Student: This site offers a helix with exposed leucines and an alanine, then a loop with charged side chains and open backbone. How does an antibody cover the greasy part while satisfying the polar groups beside it? The target is a DUF1659 domain-containing protein from Eubacteriales.

Target sequence: MAVVSTPVSSALSIKFKAGIDSKGKDIIKSKKFSNVKVTAAPDKLLEIGTALGSLLKNEFVSVERTDDSVLVNE

Starting antibody Fv: VH: QVQLVQSGAEVKKPGASVKVSCKAFGYNFKTQLIHWVRQAPGQGLEWVGWILALFDKKNYAQKFQGRVTMTRDTSISTAYMELSRLRSDDTAVYYCARRNNYIPGLDIWGQGTMVTVSS VL: DIQMTQSPSSVSASVGDRVTIACRASESIGNDLNWYQQRPGKAPQLLIYAASRLQSGVPSRFSGSGSGTDFTLTINSLQPEDFATYYCQQSDPLSVTFGGGTKLEIK

Predicted complex (target, then binder):
């Protein structure tokens, strides 16, 4: 009997600069896109995420992926 | 090197259409916006619209709605702008320009295409 | 649409002078303001983005400031190559607009 990590959901986030705070530091905000297939290829997600970033009026920072998994006995 | 190369000058009569091409080199054409900006002789810059090749998504300035069509061919990394029902006040240099994925400005510009509309 | 008003429409200055060019938005645009330089017969070139960030390769004598509705471009110690027309631009992808331009001429 082995414990396995089973993927259940993935999400894509894009991060961007949304202004400067009172101390002169960049304010970072994100937009999250849920319902990404857990099997989606990282290079495809990067391509899609950077294209979405080009639609922003803001300076773009990064594409990030969040994966959720459940731990189960097999 | 990163650059945009546009098609050559055009002379048209009122009522005709013109299609200007913009070929991209040295970067991922699909993921970065191509803007079209025109400049009448002696005048300022006027935004026409943009296209995002990956999604075939477009946005046109209200002034050009119904007269402009922006298309692309990703296999040759080329964007197109077609302007129909030309008038003499459409005489201008038409630029294509790239919006970088990261920087909100237009960081690479084509050389411009002079379009002259005269009777 | 957001209207962008530049002032002055032209300015005469000498090499070595400090010049300030203003740009005003008809509504708040945060820091979504870019500046371009256009030399005679050439395409525009990006100078400053996000109100105050210098594009790669742009000399440090150029600076931008402002937020909301009021923005300035400052050129410290003008050089001969700086005599050009300058445009501001708000970059909302729903409706991009340019200022009317400021022509900087040699005195």
């Amino acid at each position: 009997m082995a414990v396995v990590s089973t993927p259940v959901s993935s999400a894509l986030s894009i991060k961007f600069k949304a202004g400067i705070d009172s101390k002169g530091k960049d304010i970072i905000k994100s937009k999250k896109f849920s319902n990404v297939k857990v099997t989606a290829a990282p290079d495809k997600l990067l391509e899609i995420g950077t294209a979405l970033g080009s639609l922003l009026k803001n300076e773009f920072v990064s594409v990030e992926r969040t994966d959720d998994s459940v731990l189960v006995n097999e | 090197q990163v650059q945009l190369v546009q098609s050559g000058a055009e002379v048209k009569k009122p009522g005709a259409s013109v299609k200007v091409s913009c070929k991209a080199f040295g970067y991922n054409f699909k993921t970065q916006l191509i803007h079209w900006v025109r400049q009448a002789p002696g005048q300022g810059l006027e935004w026409v619209g943009w296209i995002l090749a990956l999604f075939d998504k477009k946005n046109y300035a209200q002034k050009f709605q119904g007269r402009v069509t922006m298309t692309r061919d990703t296999s040759i990394s080329t964007a197109y702008m077609e302007l129909s029902r030309l008038r003499s006040d459409d005489t201008a240099v038409y630029y294509c320009a790239r919006r970088n994925n990261y920087i909100p400005g237009l960081d690479i510009w084509g050389q411009g295409t002079m379009v002259t509309v005269s009777s | 649409d957001i209207q962008m008003t530049q002032s002055p429409s032209s300015v005469s200055a000498s090499v070595g002078d400090r010049v300030t060019i203003a740009c005003r938005a008809s509504e708040s645009i945060g820091n979504d303001l870019n500046w371009y330089q256009q030399r005679p017969g050439k395409a525009p070139q990006l100078l400053i983005y996000a109100a105050s960030r210098l594009q790669s390769g742009v000399p440090s004598r150029f600076s931008g400031s402002g937020s909301g509705t009021d923005f300035t471009l400052t050129i410290n110690s003008l050089q001969p190559e700086d005599f050009a027309t300058y445009y501001c631009q708000q970059s909302d992808p729903l409706s991009v607009t340019f200022g009317g331009g400021t022509k900087l001429e040699i005195k």

Tutor: The structures and every rise or fall in binding are computed predictions, with no measurement to confirm them. Numbering runs sequentially along each chain. At the start, heavy Trp50, Leu52, Leu54 and Phe55 in CDR-H2 cover the patch formed by target Ala51, Leu52 and Leu55. CDR-H3 hydrogen-bonds to the end of the helix and the following loop. Salt bridges join heavy Lys30 to target Glu47, light Asp32 to target Lys57, and light Arg53 to target Asp26 and Glu59. Each mutant is compared with the parent, the best design so far.

Student: What does heavy R99N do?

Tutor: It scores far below the parent. Heavy Arg99, in CDR-H3, lies against target Ser54 and hydrogen-bonds to the backbone of target Leu56 and Asn58. Asparagine is probably too short to reach those groups, though the mutant has no reliable modelled pose to check.

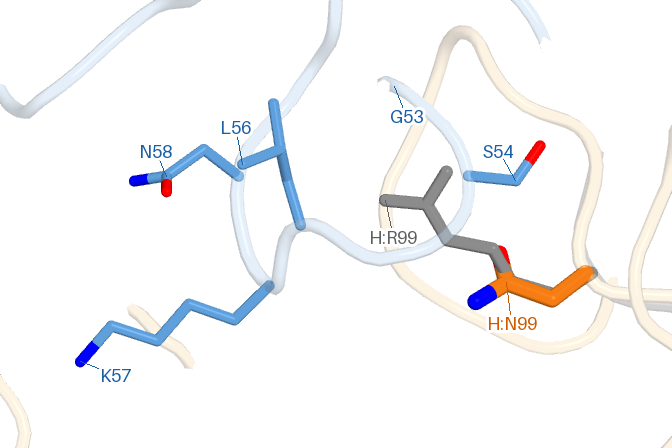
Heavy R99N overlaid on the parent's pose near target Ser54, Leu56 and Asn58, with the old side chain gray, the new one orange and target residues blue. Dashes in these pictures mark polar contacts in a single prediction; the text follows the consensus of the predictions, so the two can differ.

Student: And heavy F55I/N101D?

Tutor: That mutant ranks worse. In the parent, heavy Phe55 covers target Ala51 and Leu52, while heavy Asn101 hydrogen-bonds to target Ser54 and the backbone of Thr50. Isoleucine offers less surface, and aspartate trades a hydrogen-bond donor for a negative charge. Either could hurt, but the mutant's placement is uncertain.

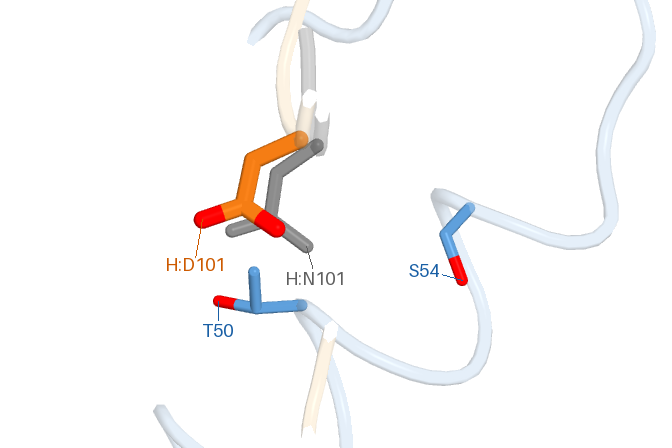
Heavy N101D beside target Thr50 and Ser54.

Student: How about heavy R99Y/N101Y/P104L, all in CDR-H3?

Tutor: It ranks far worse, and no dependable pose emerges. Bulky rings replace the hydrogen-bonding side chains of heavy Arg99 and Asn101, and leucine replaces a proline resting on target Asn58 and Glu59. Losing the arginine might be enough, so this says little about the other substitutions.

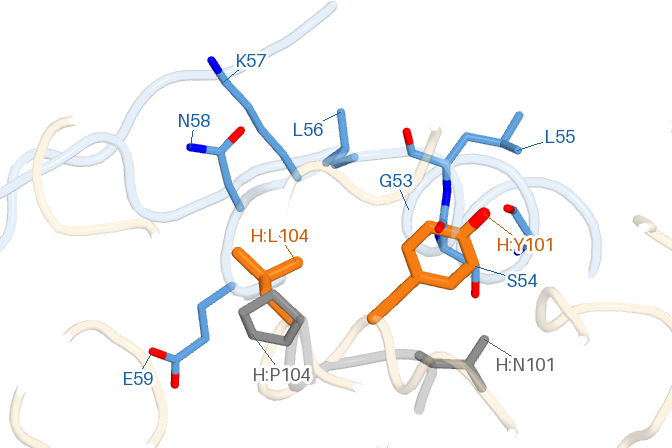
Heavy N101Y/P104L overlaid on the parent's pose, with target Ala51 and Gly53 through Glu59.

Student: What about heavy R99W/Y102K with light R53Q?

Tutor: This scores far below the parent too. Besides heavy Arg99, it removes the ring of heavy Tyr102, which sits against target Phe60, and the charge that light Arg53 presents to target Asp26 and Glu59. The new contacts cannot be placed with confidence, nor the blame divided.

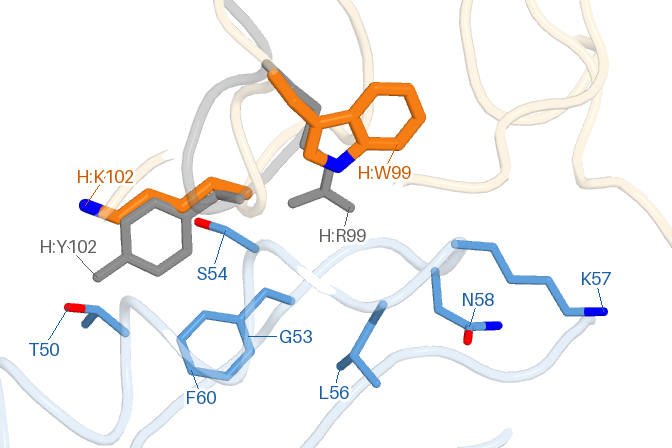
Heavy R99W/Y102K superimposed on the parent's pose near target Ser54, Leu56, Asn58 and Phe60.

Student: How does light Q55H fare?

Tutor: It ranks about level with the parent and is not kept. Neither glutamine nor histidine at this CDR-L2 position makes lasting contact with the target.

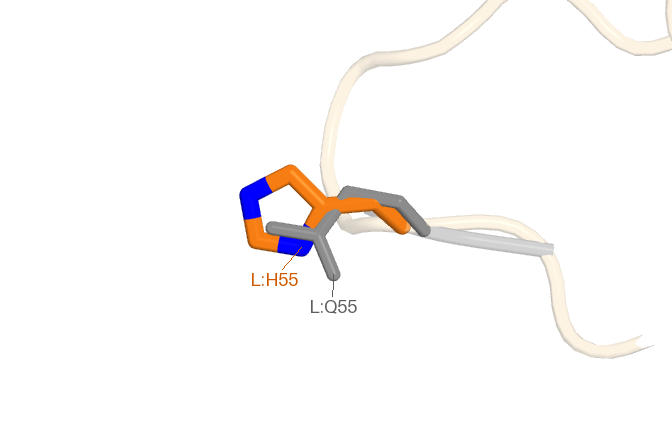
Light Q55H, with no target residue near enough to be drawn.

Student: And heavy R99A?

Tutor: The mutant ranks far worse, with its pose unresolved. Alanine is unlikely to clash with anything, which suggests that the harm comes from losing arginine's reach and its bonds to the target backbone.

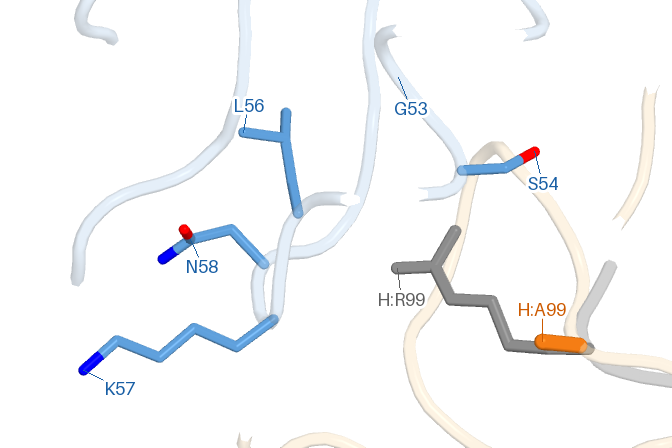
Heavy R99A placed on the parent's pose beside target Ser54, Leu56 and Asn58.

Student: What happens with heavy K30H/T31I?

Tutor: It scores above the parent and takes its place. In CDR-H1, heavy His30 replaces the salt bridge to target Glu47 with a hydrogen bond and packing. Heavy Ile31 keeps threonine's contacts with target Glu47 and Ala51 and adds Thr50, although its backbone bond to target Ser54 goes. Elsewhere, heavy Arg99 gains a bond to the backbone of target Ser54. Closer packing on the helix may explain the gain, but neither substitution is isolated.

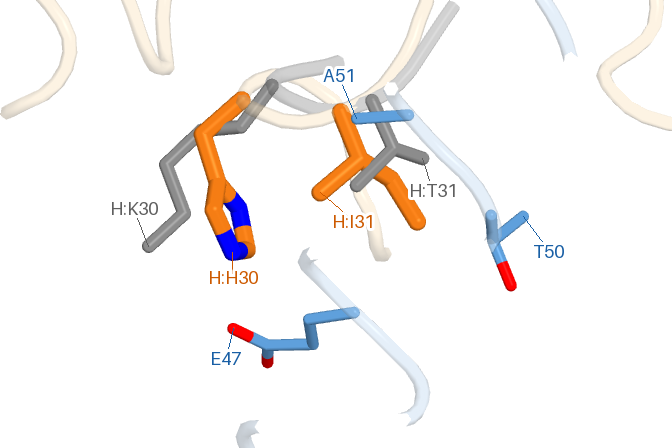
Heavy K30H/T31I with target Glu47, Thr50 and Ala51.

Student: On that parent, what does heavy R99Q do?

Tutor: It scores far below, with no trustworthy pose. Here heavy Arg99 bonds to the backbone of target Ser54, Leu56 and Asn58. Carbonyl oxygens at the end of a helix suit a long, positively charged donor, and the shorter, neutral glutamine apparently cannot stand in.

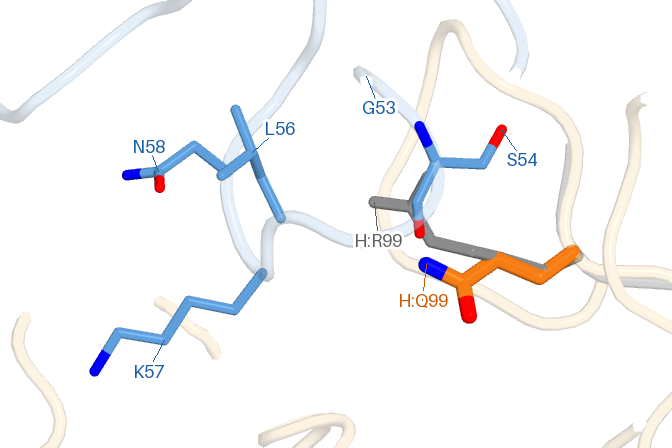
Heavy R99Q overlaid on the parent's pose near target Ser54, Leu56 and Asn58.

Student: And heavy P104T?

Tutor: This one ranks far better and becomes the parent. The proline touches target Glu59, whereas threonine touches both Asn58 and Glu59. Heavy Leu54 gains packing on target Glu47 and Ala51, and heavy Ile31 gains a backbone bond to target Ser54, while some contacts go, including the backbone bond between heavy Tyr102 and target Phe60. Threonine frees the backbone from proline's ring and puts a hydroxyl beside polar residues, so CDR-H3 may settle more comfortably.

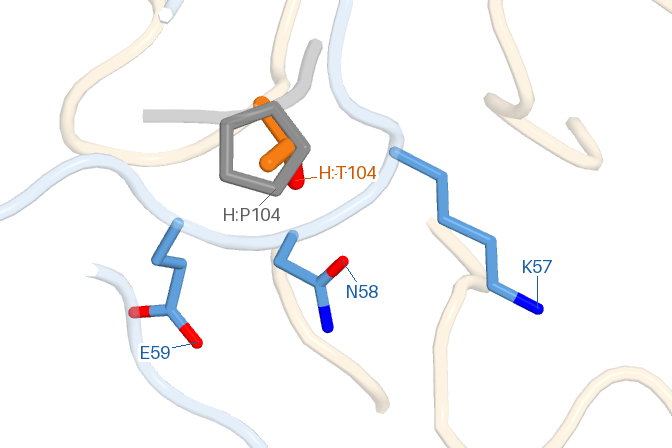
Heavy P104T beside target Lys57, Asn58 and Glu59.

Student: What comes of heavy L54I?

Tutor: It ranks worse. Heavy Leu54 lies on target Glu47, Ile48 and Ala51; isoleucine misses Ile48, and neighbouring heavy Leu52 loses target Ala51. Branching nearer the backbone seems to fit this helix face less well.

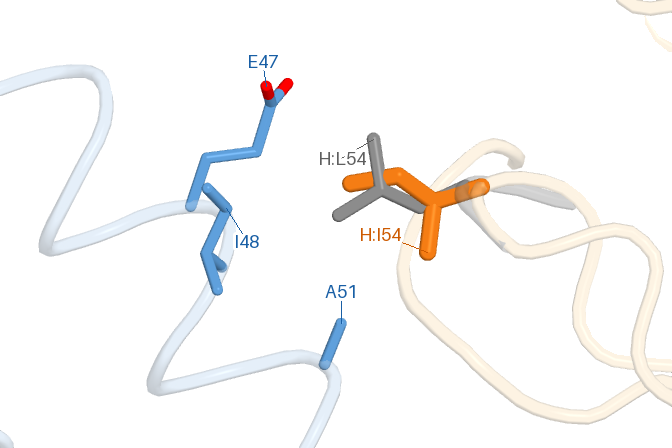
Heavy L54I with target Glu47, Ile48 and Ala51.

Student: How about heavy I103R?

Tutor: That scores below the parent. Isoleucine only grazes target Glu59, and arginine does the same, forming no salt bridge despite the opposite charge. The contacts do not explain the drop.

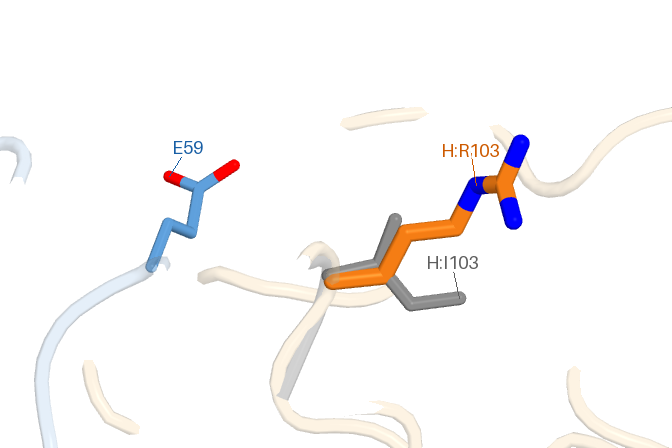
Heavy I103R near target Glu59.

Student: And light P93W?

Tutor: It ranks worse. Both side chains at this CDR-L3 position rest on target Leu56 and Lys57. With tryptophan, CDR-H2 gains some packing on the helix, but light Asp92 loses target Lys57 and heavy Leu33 loses target Ser54. The larger ring may shift the fit without reaching anything new itself.

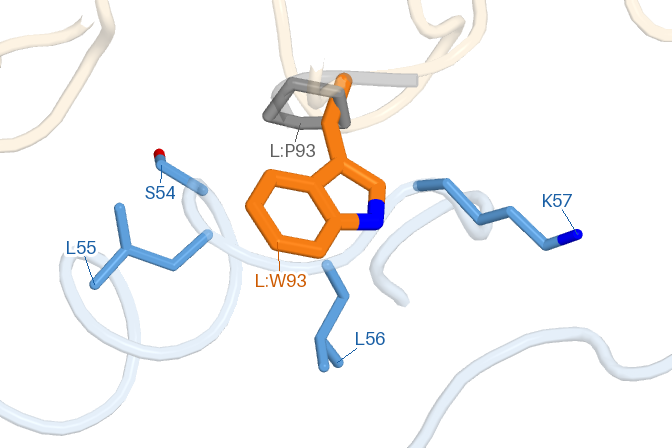
Light P93W with target Ser54 through Lys57.

Student: What about heavy H30K/I31T together with light Q55H?

Tutor: The combination scores above the parent and is carried forward. Heavy His30 is by now only brushing target Glu47, and lysine restores the salt bridge. Heavy Thr31 keeps all of isoleucine's contacts, while light His55 still has no stable one. This undoes an earlier favorable pair, so the preference in CDR-H1 may depend on heavy Thr104 being present. The salt bridge is a plausible cause, but the substitutions are not separated.

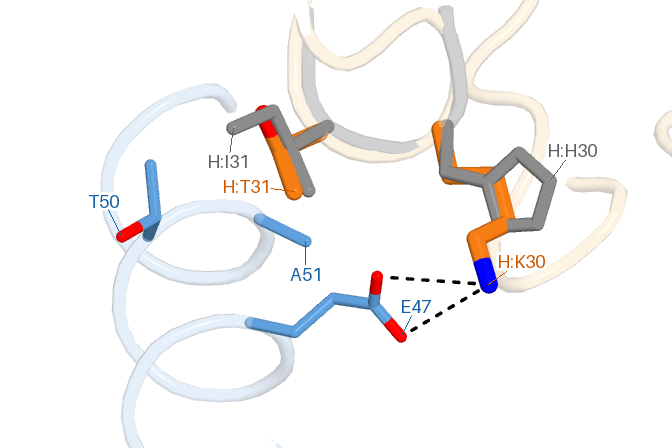
Heavy H30K/I31T with target Glu47, Thr50 and Ala51.

Student: How does heavy Q32H/L33R do?

Tutor: It ranks far worse. Heavy His32 loses glutamine's faint contact with target Thr50 and Ser54. Heavy Arg33 bonds to the backbone of target Ser54 in place of leucine's packing, and heavy Thr31 loses its backbone bond to that serine. Another arginine may crowd the region that heavy Arg99 already serves, though the histidine could contribute.

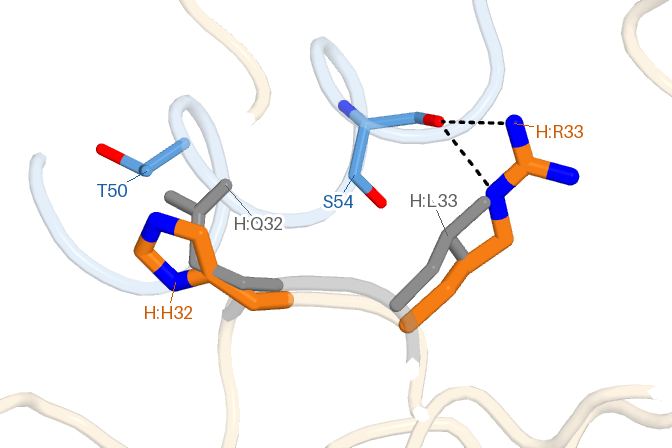
Heavy Q32H/L33R beside target Thr50 and Ser54.

Student: And light Y49F?

Tutor: It scores about the same, so the parent stays. This framework position just skims target Glu59 with either ring, and the hydroxyl appears to matter little.

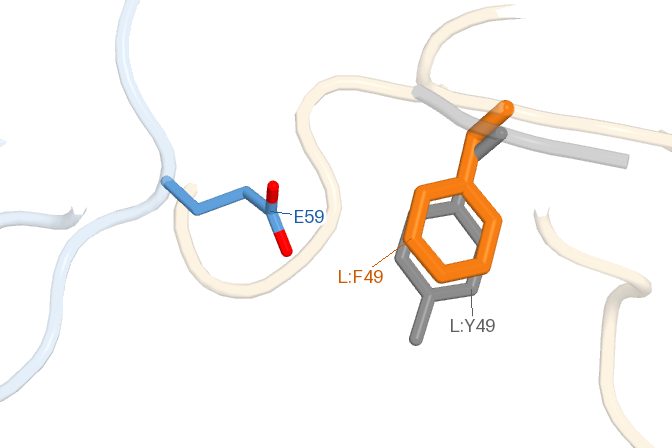
Light Y49F near target Glu59.

Student: What does heavy Q32Y/L33I/D56G do?

Tutor: The mutant scores below the parent. Heavy Tyr32 now leans on target Thr50, heavy Ile33 retains contact with target Ser54, and heavy position 56 has no steady contact either way. Despite some added CDR-H2 packing, heavy Lys30 comes near the like-charged target Lys44, and light Asp32 and Asp92 stop packing against target Lys57. Those shifts may outweigh the gains, but no single substitution can be blamed.

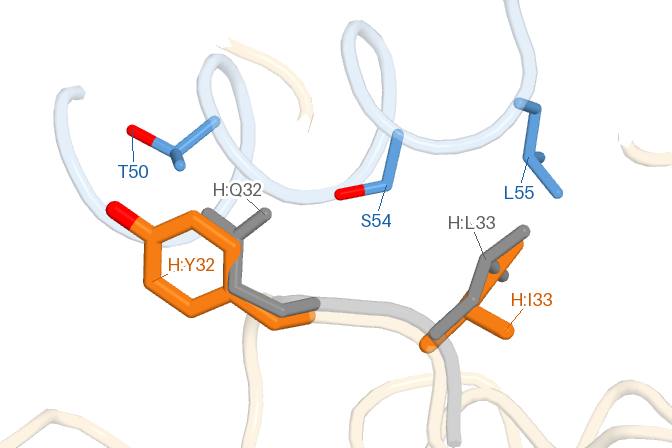
Heavy Q32Y/L33I with target Thr50, Ser54 and Leu55.

Student: Which design is best overall?

Tutor: The one that differs from the start by heavy P104T and light Q55H. It ranks far better than the start, with a confidently predicted interface. Only P104T shows a benefit on its own.

Final design: VH: QVQLVQSGAEVKKPGASVKVSCKAFGYNFKTQLIHWVRQAPGQGLEWVGWILALFDKKNYAQKFQGRVTMTRDTSISTAYMELSRLRSDDTAVYYCARRNNYITGLDIWGQGTMVTVSS VL: DIQMTQSPSSVSASVGDRVTIACRASESIGNDLNWYQQRPGKAPQLLIYAASRLHSGVPSRFSGSGSGTDFTLTINSLQPEDFATYYCQQSDPLSVTFGGGTKLEIK

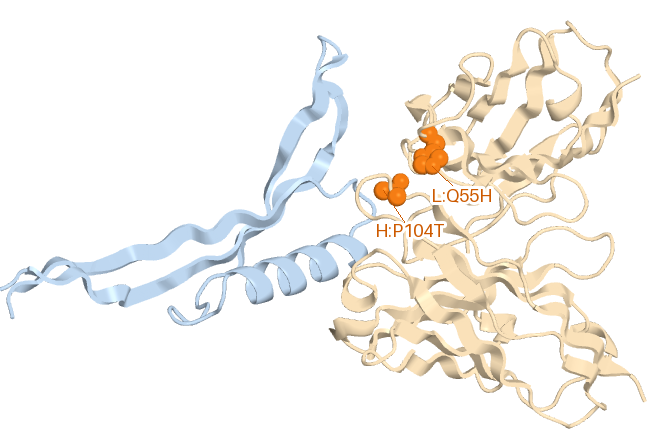
The final complex, with the target pale blue, the binder pale orange, and heavy Thr104 and light His55 as orange spheres.

Student: So what does this target want from a binder?

Tutor: The predictions favor arginine at heavy 99, donating hydrogen bonds to the backbone where the target helix ends, and threonine over proline at heavy 104, beside target Glu59. The best design also keeps the amide of heavy Asn101 at target Thr50 and Ser54, and the ring of heavy Tyr102 on target Phe60, though neither is varied alone.

On the helix they favor hydrophobic cover from heavy Trp50, Leu52, Leu54 and Phe55, with leucine preferred to isoleucine at heavy 54. Around it sit matching charges: heavy Lys30 for target Glu47, light Asp32 for target Lys57, and light Arg53 for target Asp26 and Glu59.

They strongly disfavor every tried replacement of heavy Arg99. They also count against arginine at heavy 103, tryptophan at light 93, and the combinations that alter heavy Gln32 and Leu33, even where these make a new contact.